# Substitutions in a nanobody against a Sphingomonadaceae DUF1795 protein

The target is a DUF1795 domain-containing protein from Sphingomonadaceae.

Target sequence: MIHTASGFRFPAQVAGFTRMKERGSDPSGEYVAIGYERQIGQDDQIIVRIAIVHLVDMTAAEHYTIMKSVAMSHFSAVSVLSETRFSIGGQPDIPGYRGVFAGERGDHSWRFSLTTVDFGFWDGRLASAYPAGRAREAESALDGLLSAFRWQRPVTRVE

Starting nanobody, numbered sequentially along the chain: QVQLVESGGGLVQAGGSLRLSCAASGFTSNIFQMGWYRQAPGKEREFVAAINWSDGKTYYADSVKGRFTISRDNAKNTVYLQMNSLKPEDTAVYYCAVLKQFGDDIFYFIPYWGQGTQVTVSS

The two are predicted to dock like this:
Amino acid sequence: MIHTASGFRFPAQVAGFTRMKERGSDPSGEYVAIGYERQIGQDDQIIVRIAIVHLVDMTAAEHYTIMKSVAMSHFSAVSVLSETRFSIGGQPDIPGYRGVFAGERGDHSWRFSLTTVDFGFWDGRLASAYPAGRAREAESALDGLLSAFRWQRPVTRVE
Amino acid sequence: QVQLVESGGGLVQAGGSLRLSCAASGFTSNIFQMGWYRQAPGKEREFVAAINWSDGKTYYADSVKGRFTISRDNAKNTVYLQMNSLKPEDTAVYYCAVLKQFGDDIFYFIPYWGQGTQVTVSS
Repeated sequence: MIHTASGFRFPAQVAGFTRMKERGSDPSGEYVAIGYERQIGQDDQIIVRIAIVHLVDMTAAEHYTIMKSVAMSHFSAVSVLSETRFSIGGQPDIPGYRGVFAGERGDHSWRFSLTTVDFGFWDGRLASAYPAGRAREAESALDGLLSAFRWQRPVTRVE
Repeated sequence: QVQLVESGGGLVQAGGSLRLSCAASGFTSNIFQMGWYRQAPGKEREFVAAINWSDGKTYYADSVKGRFTISRDNAKNTVYLQMNSLKPEDTAVYYCAVLKQFGDDIFYFIPYWGQGTQVTVSS
């Protein structure tokens, strides 16, 4: 699948993840989000949501800050396990911001991972929540996805 | 079209109080959260407070806990920030933020900013 406005490619499969039918979109084409799923263990799966979005007057660091607030609002007793800056795909020209958090929901312990990526005009976002008991497998799968996903800089027409 | 209009900023002496408000229009439904962020000159924009639209759960930055209170009026799509015990460090442009939900999953959100309102706290 290709997001027409940005040219960003959402492959049917990547790093053991399969593209879901579930999607979110904005009629203007300035936002698209696609779910990806992967089996972890015999009866469990991880779901990650990958979005490409144009945000007016908002930096990727600000994008991360707001979405962190969103993620925290879905859990209680939230704590920060890690927050880092990185270059996606090892490229120094594509900065990213990543957090891993712990929280409680429905009498269960969860972790959630949030990543934003600065493509310039477009931002990328990855978000996933998973049971704390599956964190090692889930986080390993997400790391594999970040490494294997071809995070091409979206084609953006300037002016 | 989404529009956010902040008001209530101004000049106040340290120890004083201000009440900010932000009205959202062009949101017919699907507001998930509203909140406040601030930006001092030469600094990055930072989180201040947020409130969930459906259940009213609130979140605060450590620097404002106990001094600032966020509240909402869902019927008016309006969020308020009561700022007490103001300090010169609170001087900033305060931006209203709205998170609009697209799709069925909790992670399909789009953030928007307002244009900001100036708060200046004199010593």

All structures and binding effects here are computed, so treat them as plausible estimates rather than measurements.

1. A50D, in CDR2, scores below the starting design. A50 has no stable contact with the target, and the aspartate variant cannot be placed reliably, so contacts do not explain the drop. A charge may be costly to accommodate here. The starting design remains the parent sequence.

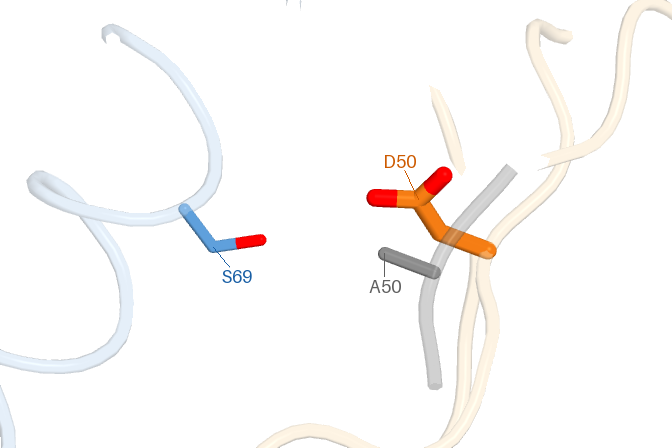
A50D near target S69, with the old side chain in gray, the new one in orange and the target in blue. Dashes in these pictures mark polar contacts in a single prediction; the description keeps to bonds found in a majority of the models.

2. F109T, in CDR3, is predicted to bind far better and is carried forward. Threonine gives up the ring's packing against target M67 and V70 but keeps the backbone hydrogen bond to target R125. Binder Q33 and Y37 gain hydrogen bonds to target S73 and S69, respectively, and binder I106 reaches target V70. The smaller side chain probably lets the nanobody settle more closely against this helix.

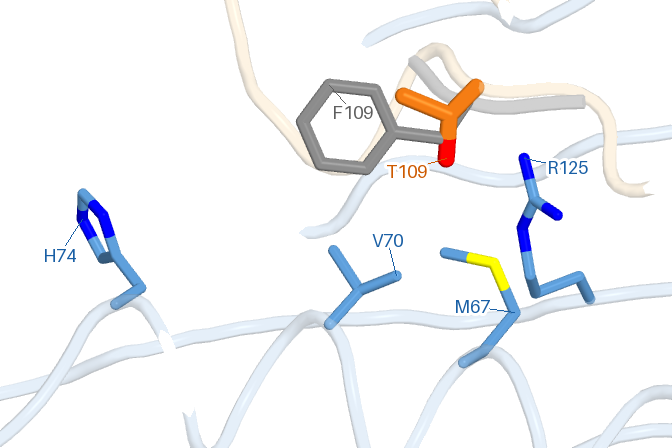
F109T with target M67, V70, H74 and R125.

3. L99V, in CDR3, is computed to be favorable and joins the parent sequence. Leucine touches target I66 and V70, while valine keeps only V70. Binder T109 gains a backbone hydrogen bond to target Y31, and binder P111 now meets target M67, although binder D105 and I106 lose some packing. Again, trimming a side chain that faces the helix seems to help its neighbors fit.

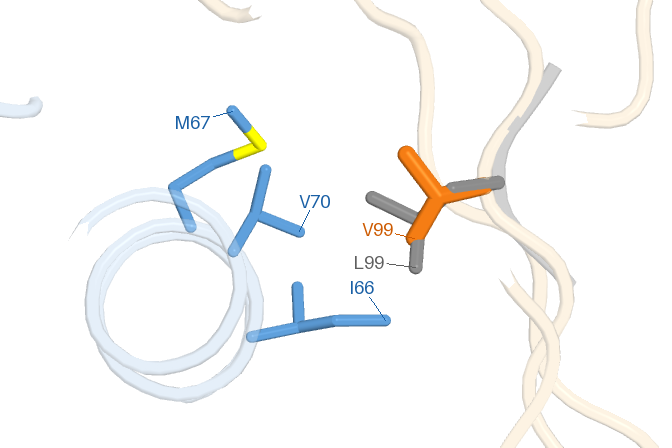
L99V beside target I66, M67 and V70.

4. I110W, in CDR3, scores far below the parent sequence. Isoleucine rests on target Y31, and tryptophan extends that contact to V32 and A33, but the backbone hydrogen bond from binder T109 to target Y31 disappears. The rigid indole may displace the loop, costing more than the added packing returns.

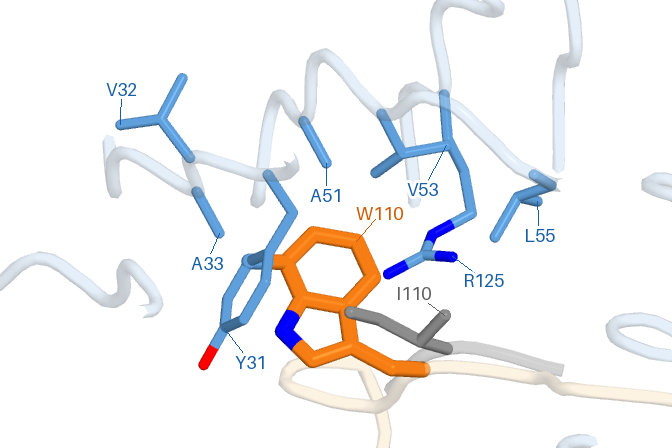
I110W among target Y31, V32, A33, A51, V53, L55 and R125.

5. For G103A, in CDR3, the predicted effect is negative. Both residues only graze target R23, so the contacts offer no explanation. Glycine may allow a loop conformation that alanine strains.

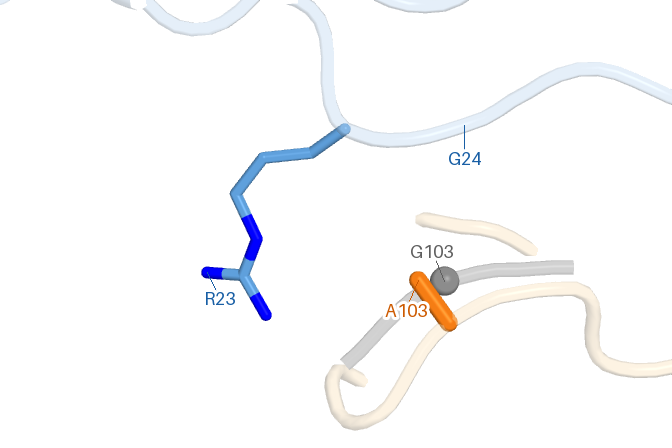
G103A next to target R23 and G24.

6. Y59H+I106V+F107Y+P111R is expected to be a much weaker binder. In the parent sequence, CDR2 residue Y59 hydrogen bonds to the backbone of target S73. In CDR3, I106 touches target H74, F107 lies against target R49 and A127, and P111 sits among target L55, M58, I66 and M67. The variant has no dependable pose to compare. Arginine in that hydrophobic patch is a reasonable suspect, but its effect is not isolated.

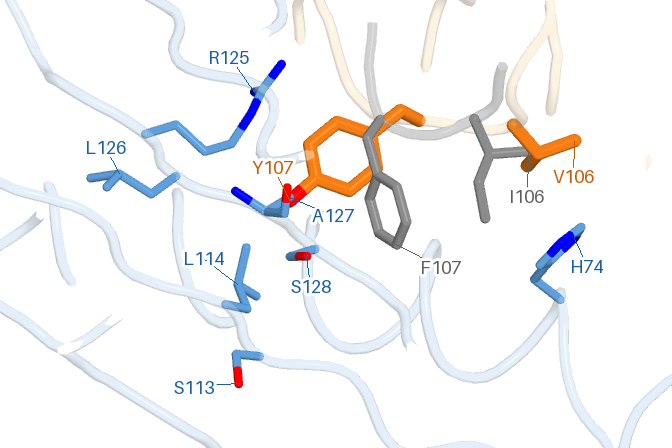
F107Y and I106V, overlaid on the parent sequence's pose, with target H74, S113, L114, R125, L126, A127 and S128.

7. F102Y+I106P+Y108F+I110R, all in CDR3, scores above the parent sequence and replaces it. R110 keeps isoleucine's contact with target Y31 and adds salt bridges to target D26 and E30, packing with V53 and a hydrogen bond to the H54 backbone. Binder Y102 adds a hydrogen bond to target D26, which also pairs with binder K100. Binder P106 stays on target H74, and F108 spreads further over the target's strands, while binder F107 loses its backbone bond to target R125. Complementing the acidic patch plausibly helps, though no single substitution can take the credit.

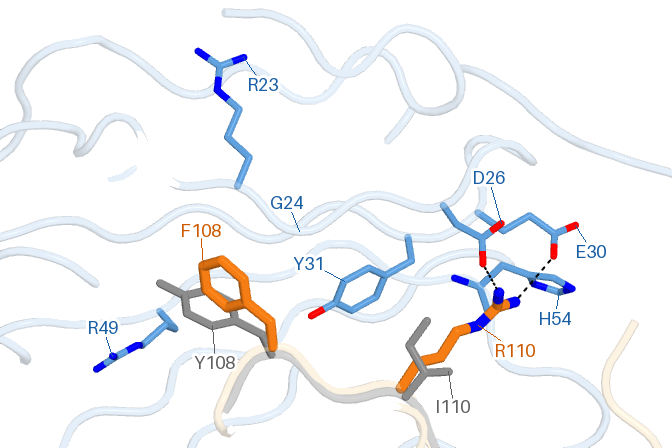
Y108F and I110R with target R23, G24, D26, E30, Y31, R49 and H54.

8. N52Q+Y59K+Y102K+R110Y is predicted to bind far worse. Binder Y110 still packs against target Y31 and V53 but cannot form arginine's salt bridges. K102 trades tyrosine's contacts for a hydrogen bond to the backbone of target R23, and binder K100 loses target D26. In CDR2, K59 lets go of target S73, while position 52 remains marginal. Disengaging from the acidic patch probably contributes.

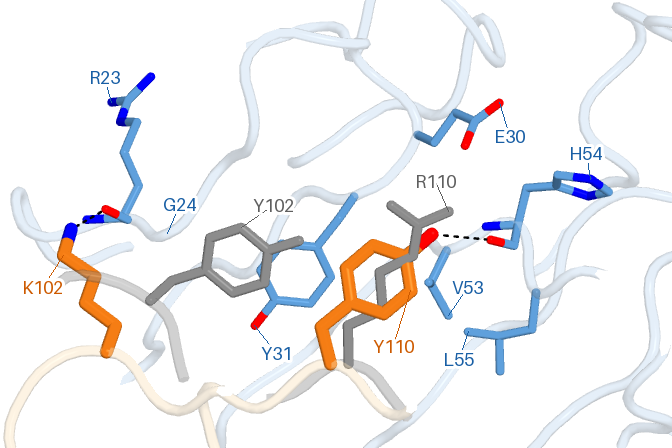
R110Y and Y102K with target R23, G24, E30, Y31, V53, H54 and L55.

9. A50N scores about level with the parent sequence and is not kept. Alanine brushes target S69, and asparagine brushes both S69 and S73. Since asparagine is close to aspartate in size, charge may have been the problem in step 1, although that step used a different parent sequence.

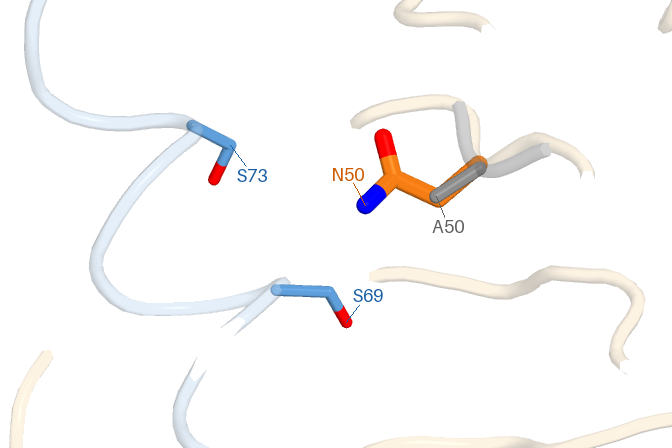
A50N near target S69 and S73.

10. F107T is computed to be roughly neutral, so phenylalanine stays. Its packing against target R49, H74 and F112 gives way to a hydrogen bond with R49. Binder F108 also loses target I34, and binder T109 loses a hydrogen bond to target R125. The new polar contact may offset these losses, and the ring appears dispensable.

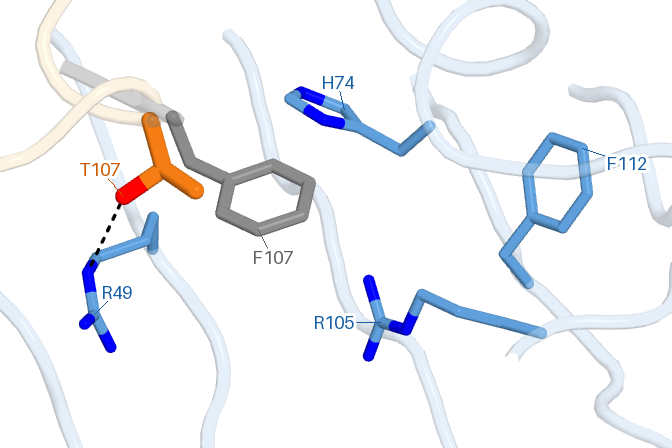
F107T with target R49, H74, R105 and F112.

11. F108Y leaves predicted binding essentially unchanged, and the parent sequence stands. Tyrosine keeps most of the ring's packing, loses target I34 and hydrogen bonds to the backbone of target E22 and G35. Those bonds may only repay the cost of taking the hydroxyl out of water. This reversal suggests that Y108F contributes little to the gain in step 7.

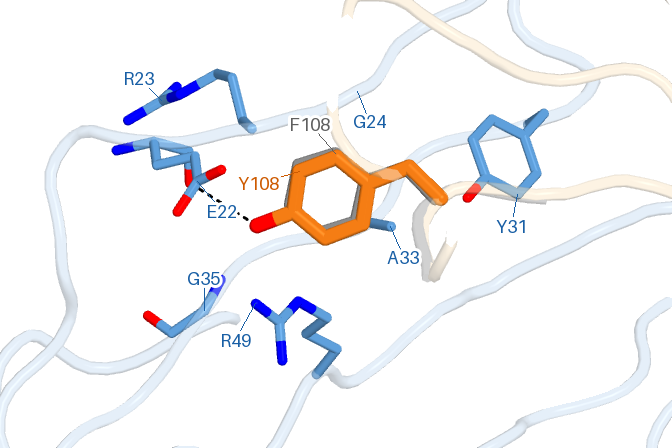
F108Y against target E22, R23, G24, Y31, A33, G35 and R49.

12. Q33L, in CDR1, is predicted to bind about as well and is not adopted. Glutamine's hydrogen bond to target S73 is replaced by glancing contact with S69 and S73. That bond apparently adds little.

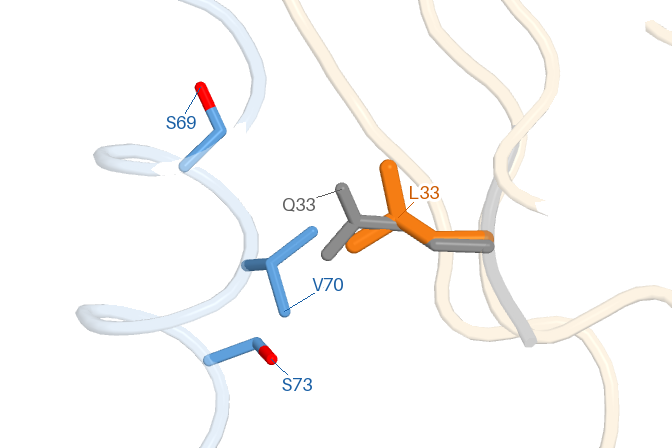
Q33L beside target S69, V70 and S73.

13. V99A+Y102F+F108W+T109F is computed to be strongly unfavorable. Binder A99 hardly reaches target V70, F102 lacks the hydrogen bond to target D26, and W108 covers much the same surface as phenylalanine. Binder F109 regains target M67 and V70 but loses the backbone bond to Y31 and threonine's side-chain bond to R125. The salt bridge from binder K100 also goes. Harm from F109 would agree with step 2, though the other substitutions may share the blame.

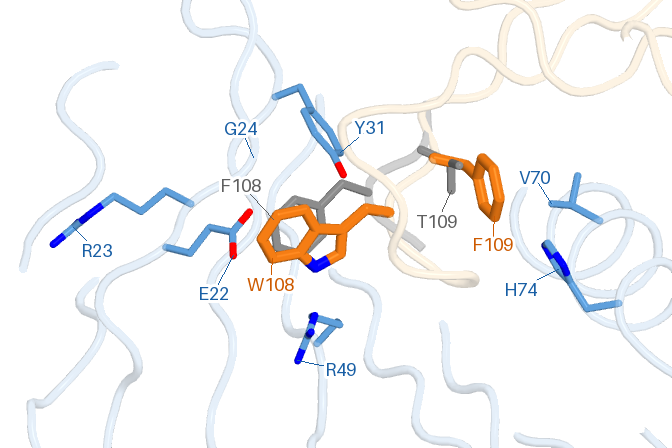
F108W and T109F with target E22, R23, G24, Y31, R49, V70 and H74.

14. The predicted effect of F32G+Q33F+F108L+R110W is strongly negative. In CDR1, G32 abandons target V70 and H74, while F33 swaps a hydrogen bond for packing along that helix. Binder L108 retains only target R49 from the ring's broad footprint. W110 touches target D26 and E30 but has no charge to pair with them. The lost aromatic packing and salt bridges are both plausible causes.

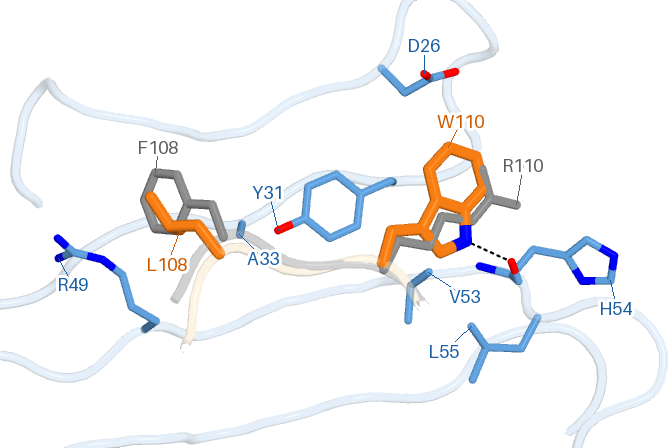
R110W and F108L with target D26, Y31, A33, R49, V53, H54 and L55.

15. A97R+Y102W+R110H+Y112F, all in CDR3, scores far below the parent sequence. Binder A97 and Y112 are peripheral beforehand, whereas Y102 and R110 both engage target D26 and Y31. No reliable pose emerges for the variant, so the cause is uncertain. Histidine, being shorter and mostly neutral, is unlikely to reproduce arginine's salt bridges.

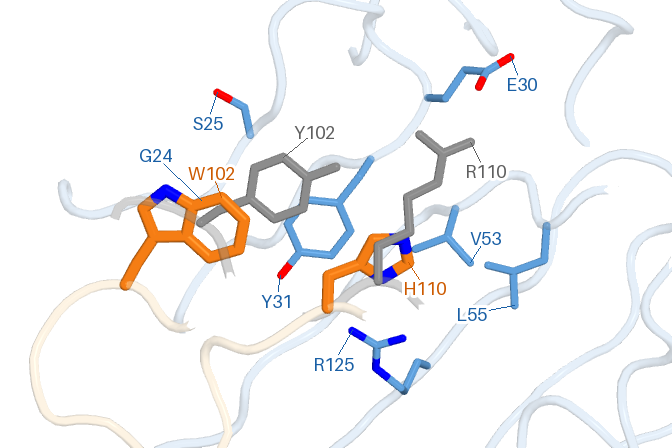
R110H and Y102W with target G24, S25, E30, Y31, V53, L55 and R125.

16. N52Q, in CDR2, scores about the same as the parent sequence, which is retained. Asparagine only skims target S73, and glutamine makes no lasting contact. This points to the other substitutions as the likely source of the drop in step 8.

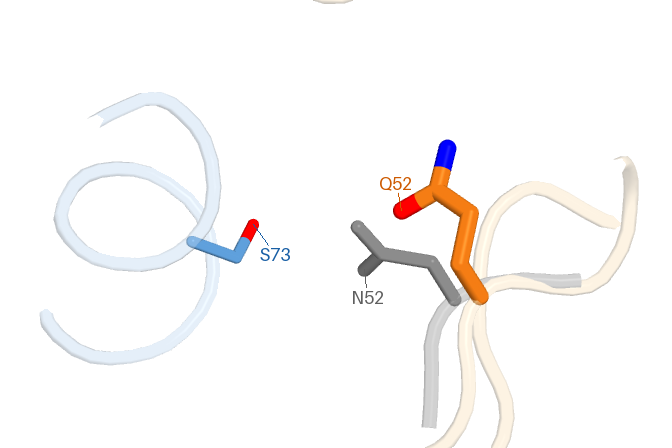
N52Q near target S73.

17. T28I+P106I+T109F+R110I is expected to be a far weaker binder. Position 28, in CDR1, stays out of contact, and either residue at 106 touches target H74. Binder F109 again exchanges hydrogen bonds for helix packing, while I110 keeps target Y31 and V53 but loses the salt bridges and the bond to H54. Binder K100 and Y102 also lose their polar links to target D26. Crowding at the helix and release of the acidic patch may both contribute.

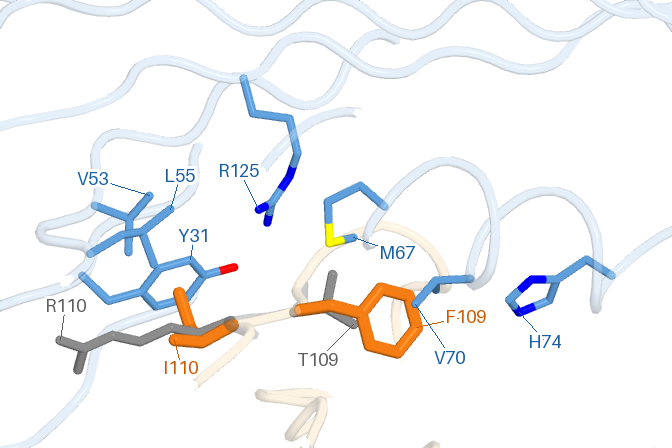
R110I and T109F with target Y31, V53, L55, M67, V70, H74 and R125.

The best design overall comes from step 7. It carries L99V+F102Y+I106P+Y108F+F109T+I110R, has a confidently modelled interface and is predicted to bind far better than the start.

Final sequence: QVQLVESGGGLVQAGGSLRLSCAASGFTSNIFQMGWYRQAPGKEREFVAAINWSDGKTYYADSVKGRFTISRDNAKNTVYLQMNSLKPEDTAVYYCAVVKQYGDDPFFTRPYWGQGTQVTVSS

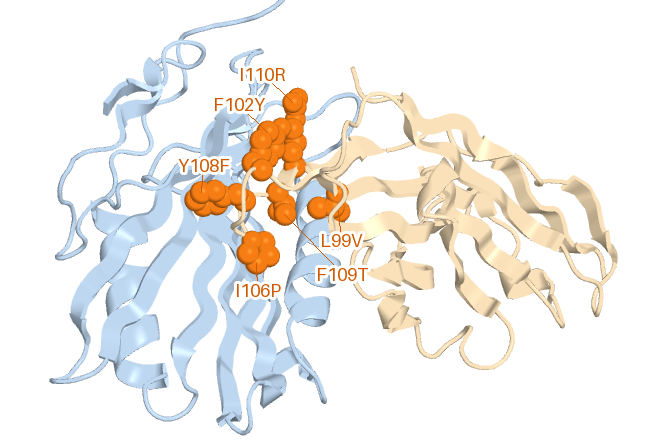
The final complex, with the target in pale blue, the binder in pale orange and side chains that differ from the start as orange spheres.

Against this target, the predictions favor an interface carried mainly by CDR3, with compact side chains facing the helix around target M67 and V70. Threonine at binder 109 and valine at 99 have the clearest support, since each helps as a single substitution. At target D26 and E30, the favored arrangement is binder R110 backed by Y102 and K100. Every variant that replaces R110 scores far lower, though always with other substitutions present.

Around that core, the predictions favor phenylalanine or tyrosine at binder 108 over the target's strands. The best model also keeps binder P111 and W113 on the hydrophobic patch around target M58 and I66, binder F32, Y37 and Y59 along the helix, and binder R45 paired with target E62, although none of these is tested alone. Binder positions 33, 52 and 107 tolerate the single substitutions tried. The changes to avoid in the binder are phenylalanine at 109, tryptophan at 110, alanine in place of G103, aspartate at 50 and, less certainly, arginine at 111 or loss of the positive charge at 110.